Target, a DUF2249 domain-containing protein from Fervidicoccus fontis: MSSSSCKEKEIVIEDVSKCTEHPFTLLIEKMECANENGEIFAVTVPSGTVPFNLLLDYANKYNVLIDVKPENDKIKYIIIPKKRSNKF

Starting nanobody, numbered sequentially along the chain: QVQLQESGGGLVQPGGSLRLSCAASGRTSGAIADSWFRQAPGKEREFVATANVYNGRTFYADSVQGRFTVSRDNAKNTVYLQMNSLKPEDTAVYYCAILIDGDSGYAKFYWGQGTQVTVSS

Folding the sequences together gives this model.
Amino acid sequence: MSSSSCKEKEIVIEDVSKCTEHPFTLLIEKMECANENGEIFAVTVPSGTVPFNLLLDYANKYNVLIDVKPENDKIKYIIIPKKRSNKF
Amino acid sequence: QVQLQESGGGLVQPGGSLRLSCAASGRTSGAIADSWFRQAPGKEREFVATANVYNGRTFYADSVQGRFTVSRDNAKNTVYLQMNSLKPEDTAVYYCAILIDGDSGYAKFYWGQGTQVTVSS
């Protein structure tokens, strides 16, 4: 499947049951995009949908940083390529 | 299994300071982010501050930037919100929320009961 997901820089998932792609898979795709393109991506998902430790393992693999910003009942994951952040 | 208890709220004059505490008990390993929210009467709950535990980065609402500081004492398993230069518009119930990658394996918020802060002359 072609990766058109690199076009959208900010995505909000309201209802996981309506997604054709699990939010965790989407986050991984955006990490790849961020690393390849040097761009920042954000994915907002409902609480309780993402295994954070596994997410960090993939972030290390794709050489990106993850910032976490709460938004009431949702969690905004900000994906930052290390080549652009380089203070860590 | 995770219990949060806020304290330190009260009545304070404009320009004053308060430090809110959020004591966490139960299984708190895997904490990801320490957060504070507030809700004034008739308004929606709004974000105030967060500190990402795993990387130390912090984020503040524009309305409190430079006046409020979030911190954690790991030995006491307690999260703090230092509030300086308080204004009447800071009057609200303040809630502690901690994001934890807990037993279910998924990152989930745990919420405290709230503590009232009133800024009035």

The site on the target comprised a loop from Ser47 to Pro51, a helix carrying Phe52, Asn53 and Leu56, a strand from Ile66 to Glu71 leading into Asn72, and a strand bearing Ile75, Tyr77 and Ile78. All structures and outcomes here were computed, and none was measured. Each trial made one or two swaps in the incumbent, the best design so far.

## Trial 1: Y54Q

The binder's Tyr54, in CDR2, lay against target Phe52 and Leu56 and hydrogen-bonded to the Ile66 backbone. Swapping it for glutamine gave a large predicted loss. No reliable pose emerged, but a flexible amide was probably a poor substitute for a ring on this hydrophobic patch.

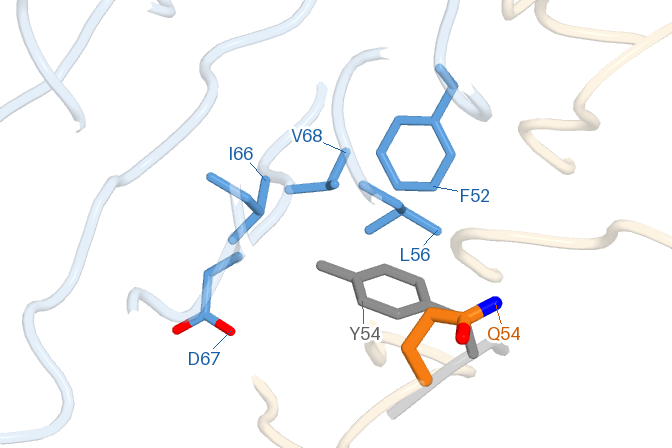
Y54Q near target Phe52, Leu56 and Ile66, with the old side chain gray, the new one orange and target residues blue. The close-ups each come from a single predicted structure, whose polar contacts are dashed; the description keeps to bonds found in a majority of the models.

## Trial 2: S35M

Binder Ser35, in CDR1, only grazed target Pro70. With methionine there, predicted affinity fell sharply. The longer side chain did pack against Pro70, but binder Phe109 lost its backbone hydrogen bond to target Ser47, suggesting that the added bulk disturbed CDR3.

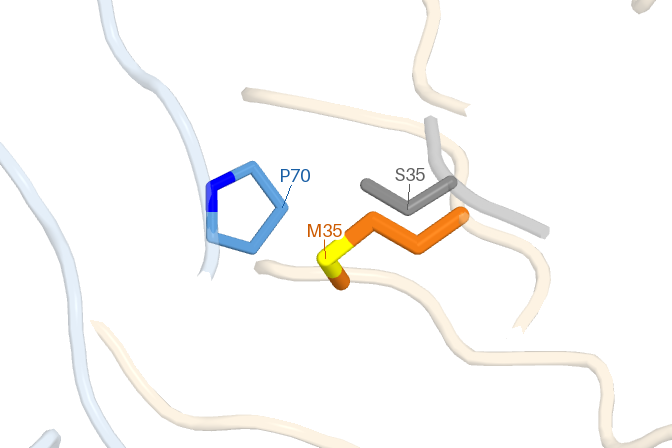
S35M beside target Pro70.

## Trial 3: S35G and N52L

Binder Ser35 became glycine, while leucine replaced CDR2's Asn52, which touched target Val68 and hydrogen-bonded to its backbone. The pair was predicted to destabilize the complex severely, and the model found no convincing pose. Leucine's side chain cannot make that bond, though glycine may also have contributed.

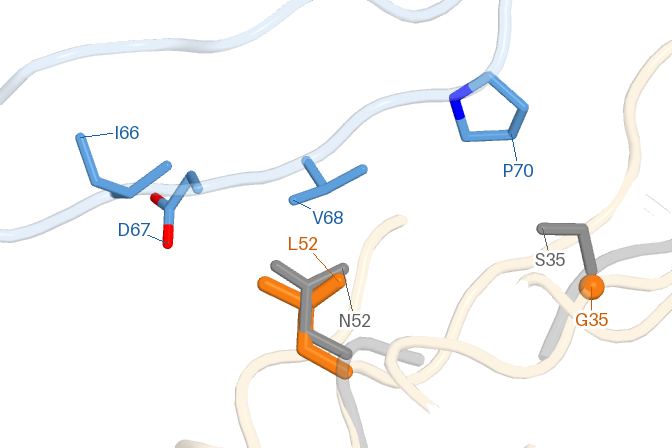
N52L and S35G with target Ile66, Asp67, Val68 and Pro70.

## Trial 4: F109M

In CDR3, binder Phe109 rested on target Pro70 and made a backbone hydrogen bond to Ser47. Methionine brought a predicted gain and joined the incumbent. Both contacts survived. Binder Ile32 reached target Val68 and binder Phe37 reached Glu71, while binder Phe47 left Pro70. A flexible side chain may have let the surfaces settle together better.

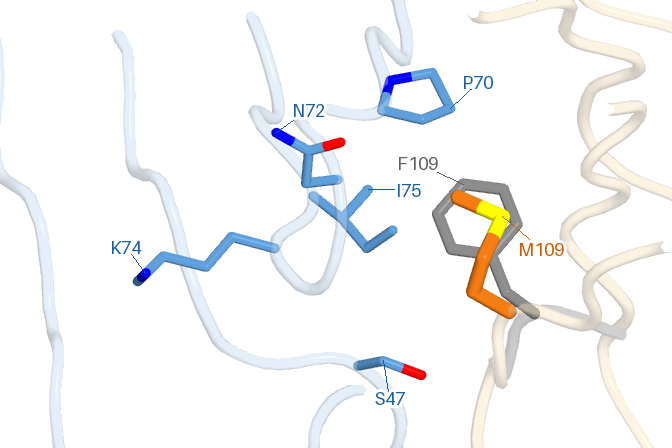
F109M among target Ser47, Pro70, Asn72 and Ile75.

## Trial 5: N52T

Binder Asn52, hydrogen-bonded to the target's Val68 backbone, was swapped alone for threonine. Predicted affinity dropped steeply. Threonine hardly reached Val68, binder Asn55 lost its bond to target Ile66, and binder Phe59 came off Lys69. The asparagine amide apparently held CDR2 in register along the strand.

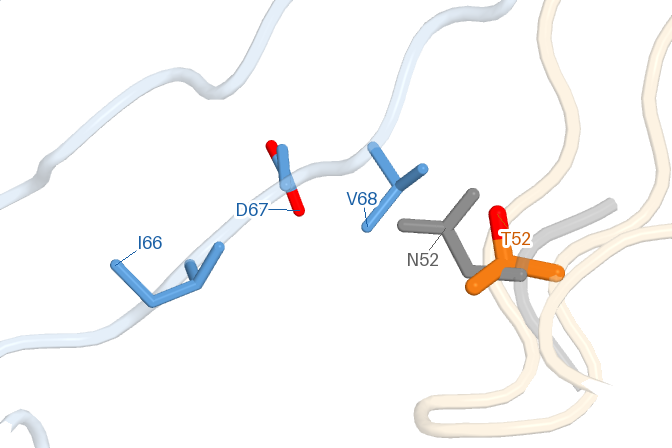
N52T facing target Ile66, Asp67 and Val68.

## Trial 6: K108T and M109Y

Binder Lys108 skimmed target Ser47 and Gly48, and Met109 contacted Ser47 and Pro70. Threonine and tyrosine in their places produced a large predicted loss. Thr108 stayed peripheral and Tyr109 added target Ile75, but binder Ile32 left Val68 and binder Trp111 left Asn72. Restoring a ring at 109 was a plausible cause, though not an isolated one.

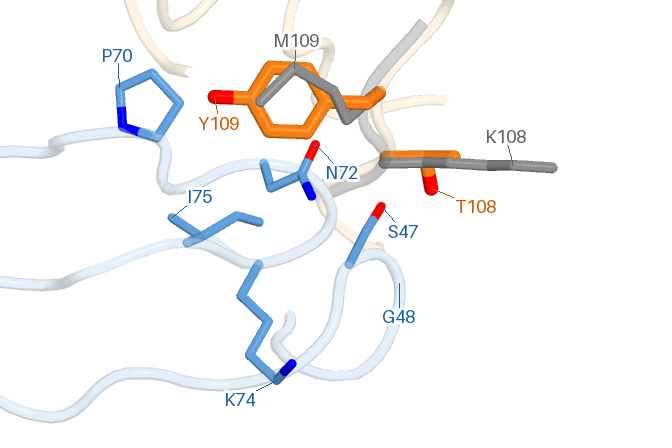
M109Y and K108T near target Ser47, Gly48, Pro70 and Ile75.

## Trial 7: A33G and Y54R

Binder Ala33 lightly touched target Val68 and Pro70, while Tyr54 covered target Phe52, Leu56 and Val68. Glycine and arginine were predicted to weaken the complex greatly. The pose was too uncertain to read, but a charge on that hydrophobic patch and a looser CDR1 could both have hurt.

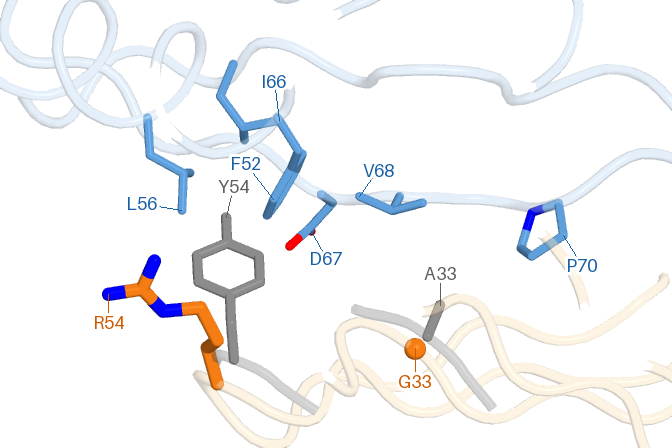
Y54R and A33G with target Phe52, Leu56, Val68 and Pro70.

## Trial 8: Y54V and L99F

Valine replaced binder Tyr54 on the same patch, and phenylalanine replaced CDR3's Leu99, which leaned on target Ile75. Predicted affinity fell a long way. Phe99 added target Val68 and Tyr77, but Val54 kept only Phe52, and binder Met109 lost its bond to Ser47. Valine may have been too short, or phenylalanine too bulky.

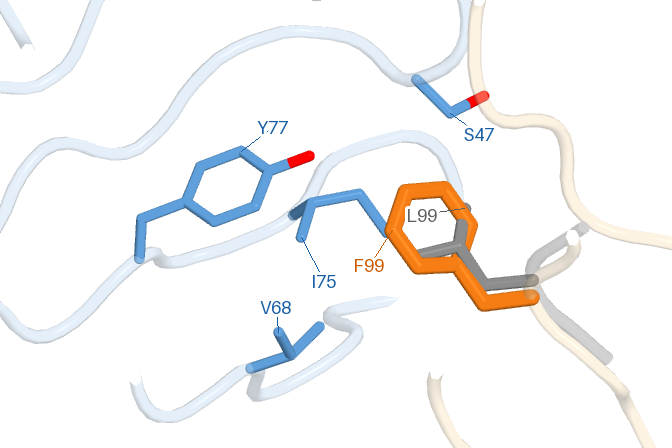
L99F against target Val68, Ile75 and Tyr77.

## Trial 9: Y54F and Y106R

Binder Tyr54 gave up its hydroxyl, and with it the means of bonding to target Ile66. Arginine replaced CDR3's Tyr106, which lay along target Gly48 to Pro51. The pair was predicted to stabilize the complex, and both were carried forward.

Phe54 packed against target Phe52, Leu56, Ile66 and Val68, while Arg106 followed Gly48 to Val50. The credit could not be divided, but the ring at 54 seemed to matter more than its hydrogen bond.

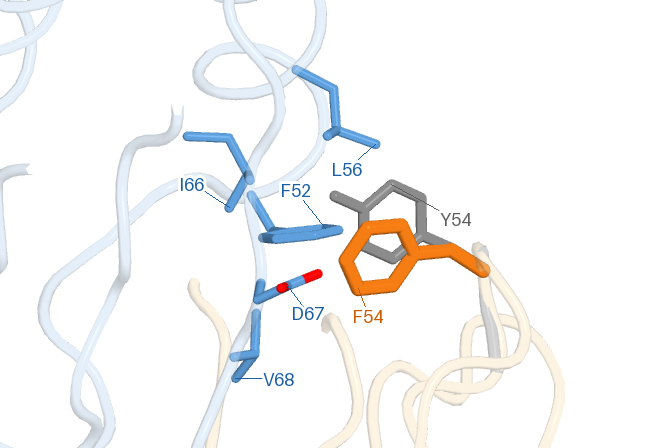
Y54F amid target Phe52, Leu56, Ile66 and Val68.

## Trial 10: R57K and D101E

Binder Arg57, salt-bridged to target Asp67, became lysine, and binder Asp101, hydrogen-bonded to target Asn53, became glutamate. Predicted affinity rose, making this the incumbent.

Lys57 touched Asp67 without the salt bridge. Glu101 kept the Asn53 bond, packed along target Pro51 to Asn53, and hydrogen-bonded to the backbone of Phe52 and Asn53. Backbone NH groups at the start of a helix suit a carboxylate, so the extra reach may have helped, although neither swap was tested alone.

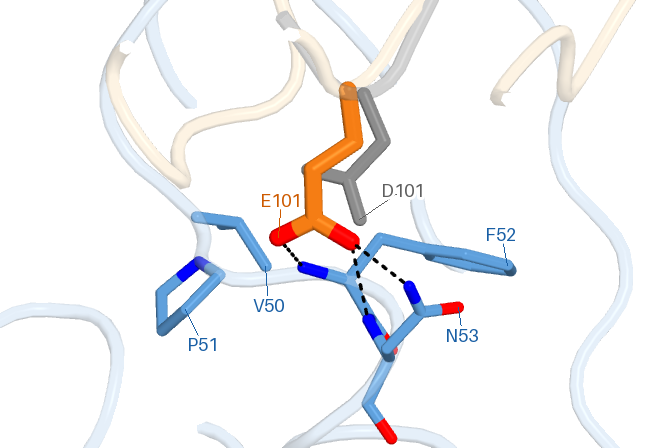
D101E beside target Pro51, Phe52 and Asn53.

## Trial 11: N55A and R106W

Binder Asn55 hydrogen-bonded to target Asp67 and the Ile66 backbone, and Arg106 lay on target Gly48, Thr49 and Pro51. Alanine and tryptophan led to a heavy predicted loss, with no dependable pose. Alanine's methyl could supply neither bond, and tryptophan's share remained unknown.

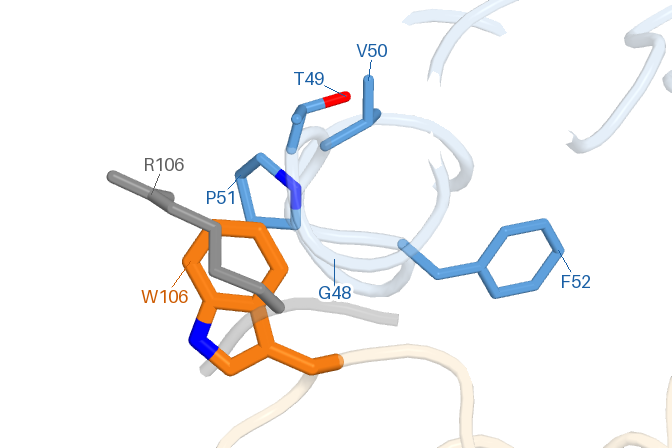
R106W by target Gly48, Thr49, Val50 and Pro51.

## Trial 12: A107I and M109I

Binder Ala107 paired backbone to backbone with target Gly48 and Val50, while Met109 contacted Ser47 and Pro70. Two isoleucines were predicted to destabilize the complex badly. Ile107 reached target Phe52, Ile75 and Tyr77 but lost the Val50 bond, and Ile109 lost Pro70 and the Ser47 bond. The branched side chains probably displaced CDR3.

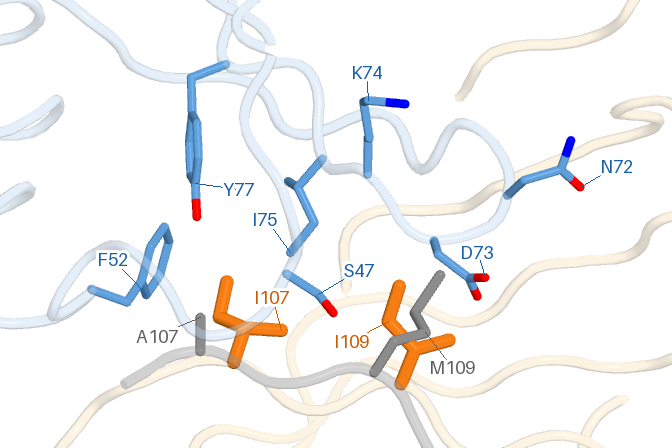
A107I and M109I among target Ser47, Phe52, Asp73, Ile75 and Tyr77.

## Trial 13: T50I

The binder's Thr50, in CDR2, sat against target Pro70. Isoleucine there sent predicted affinity far down. With no trustworthy pose the cause was unclear, though the spot may have lacked room for a larger side chain or needed the hydroxyl.

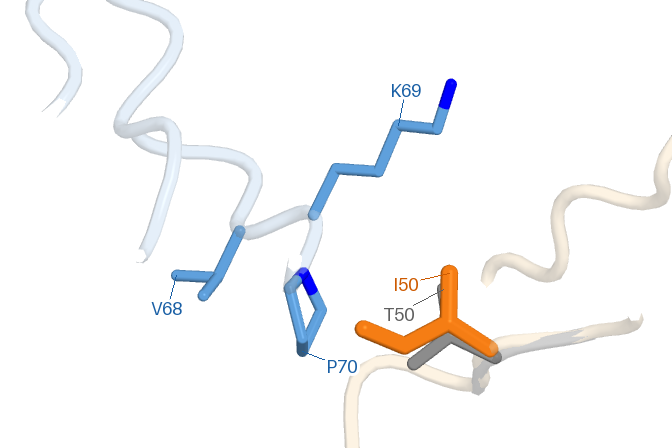
T50I laid onto the incumbent's pose, near target Val68, Lys69 and Pro70.

## Trial 14: N52D and F59L

Binder Asn52, bonded to the target's Val68 backbone, became aspartate. Binder Phe59, spanning target Asp67, Lys69 and Ile78, became leucine. A large predicted loss followed, and the pose was unresolved. Aspartate lacks the amide's donor and would bring negative charge near Asp67, but removing the ring could also have been costly.

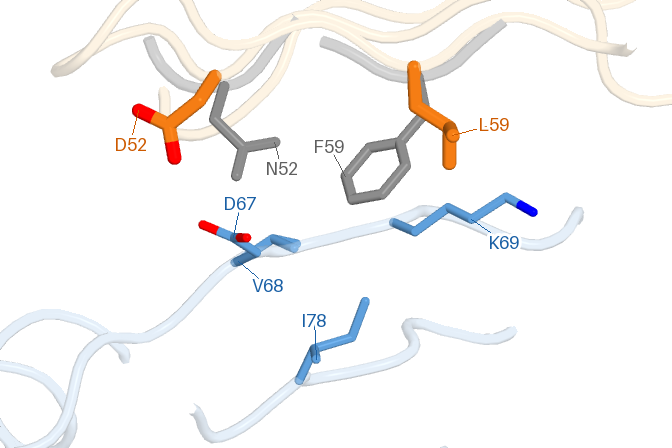
F59L and N52D laid onto the incumbent's pose, with target Asp67, Val68, Lys69 and Ile78.

## Trial 15: I32Y and F59D

Tyrosine replaced binder Ile32, which touched target Phe52, and aspartate replaced binder Phe59 over Asp67, Lys69 and Ile78. Predicted affinity fell substantially. Tyr32 hydrogen-bonded to target Asn53 and Asp59 formed a salt bridge with Lys69, but the ring's packing vanished and binder Glu101 lost its bond to the Phe52 backbone. The new polar contacts apparently could not compensate.

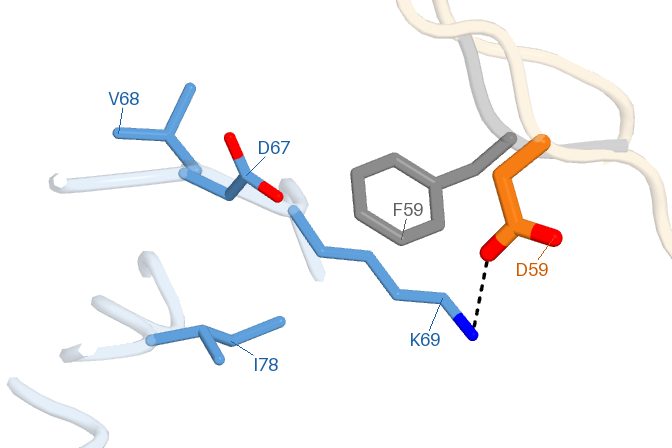
F59D near target Asp67, Lys69 and Ile78.

## Trial 16: I32V and R106N

Binder Ile32, on target Phe52, was trimmed to valine, and binder Arg106, on Gly48, Thr49 and Pro51, became asparagine. Predicted affinity was essentially unchanged, so the incumbent stayed. Val32 still touched Phe52, and Asn106 followed the target loop and hydrogen-bonded to the Gly48 backbone. Both positions seemed to allow some latitude.

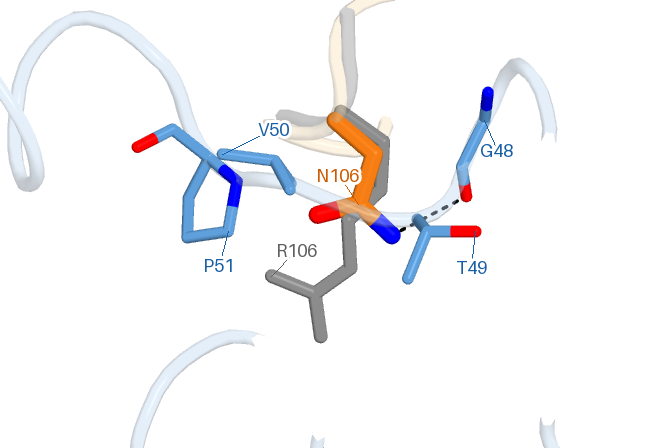
R106N along target Gly48, Thr49, Val50 and Pro51.

## Trial 17: S35I and N55H

Binder Ser35, at the edge of target Pro70, became isoleucine, and binder Asn55, bonded to Ile66 and Asp67, became histidine. The predicted loss was large, and no credible pose was found. Crowding at 35 or disrupted hydrogen bonds at 55 could each have explained it.

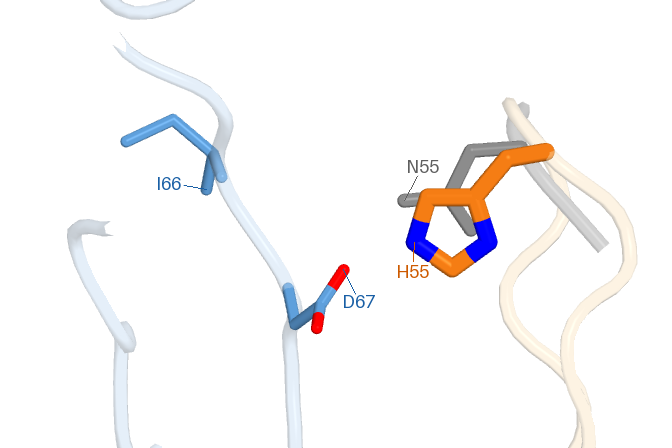
N55H laid onto the incumbent's pose, beside target Ile66 and Asp67.

## Trial 18: F59L and A107I

Leucine replaced binder Phe59 over target Asp67, Lys69 and Ile78, and isoleucine replaced binder Ala107, paired with Gly48 and Val50. Together they were predicted to destabilize the complex strongly. Leu59 only brushed Lys69, and Ile107 again met target Phe52 and Ile75 while losing the Val50 bond. Either defect may have been responsible.

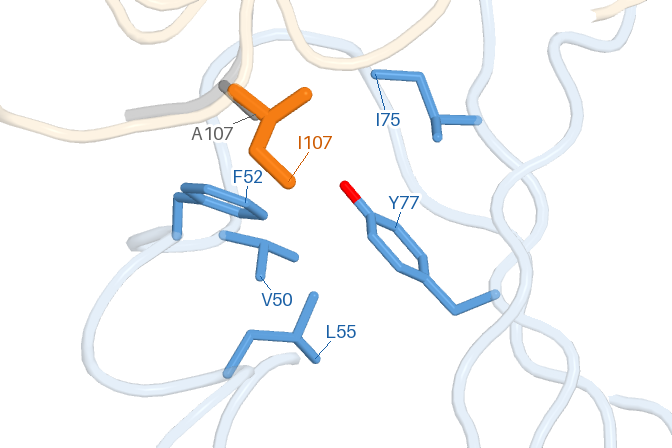
A107I among target Val50, Phe52, Ile75 and Tyr77.

## The best design and what the target wants

The best design came from trial 10 and carried Y54F, R57K, D101E, Y106R and F109M. It showed a large predicted gain over the start, with a confidently modelled interface.

Final sequence: QVQLQESGGGLVQPGGSLRLSCAASGRTSGAIADSWFRQAPGKEREFVATANVFNGKTFYADSVQGRFTVSRDNAKNTVYLQMNSLKPEDTAVYYCAILIEGDSGRAKMYWGQGTQVTVSS

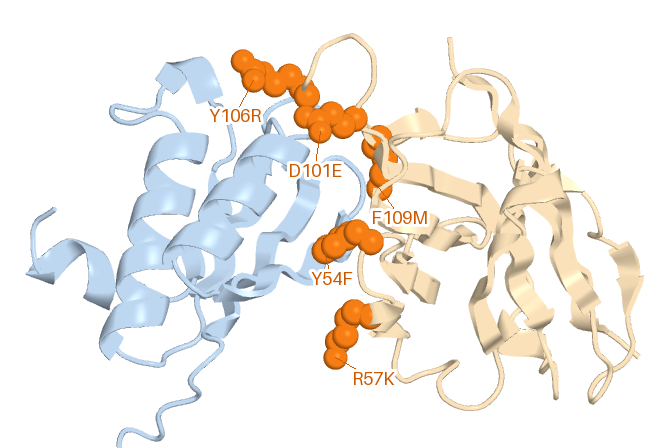
The final complex, with the target pale blue, the binder pale orange and side chains changed from the start as orange spheres.

Along the target's Ile66 to Lys69 strand, the predictions favored asparagines at binder 52 and 55 for hydrogen bonding, with aromatic rings beside them. Binder Phe54 covered target Phe52, Leu56, Ile66 and Val68, and binder Phe59 spanned Asp67, Lys69 and Ile78. Single swaps supported the amide at 52 and the ring at 54, while the evidence at 55 and 59 came only from pairs.

In CDR3, they favored flexible methionine at 109 against target Pro70 and a small alanine at 107 that preserved backbone pairing with the target loop. Glutamate at 101 suited the start of the target helix, though it arrived together with Lys57. Binder positions 32 and 106 looked more permissive.

The predictions argued against extra bulk at binder 35, 50 and 107, and against small or non-aromatic replacements at 54 and 59. New contacts generally did not help when they cost existing hydrogen bonds to the target's backbone.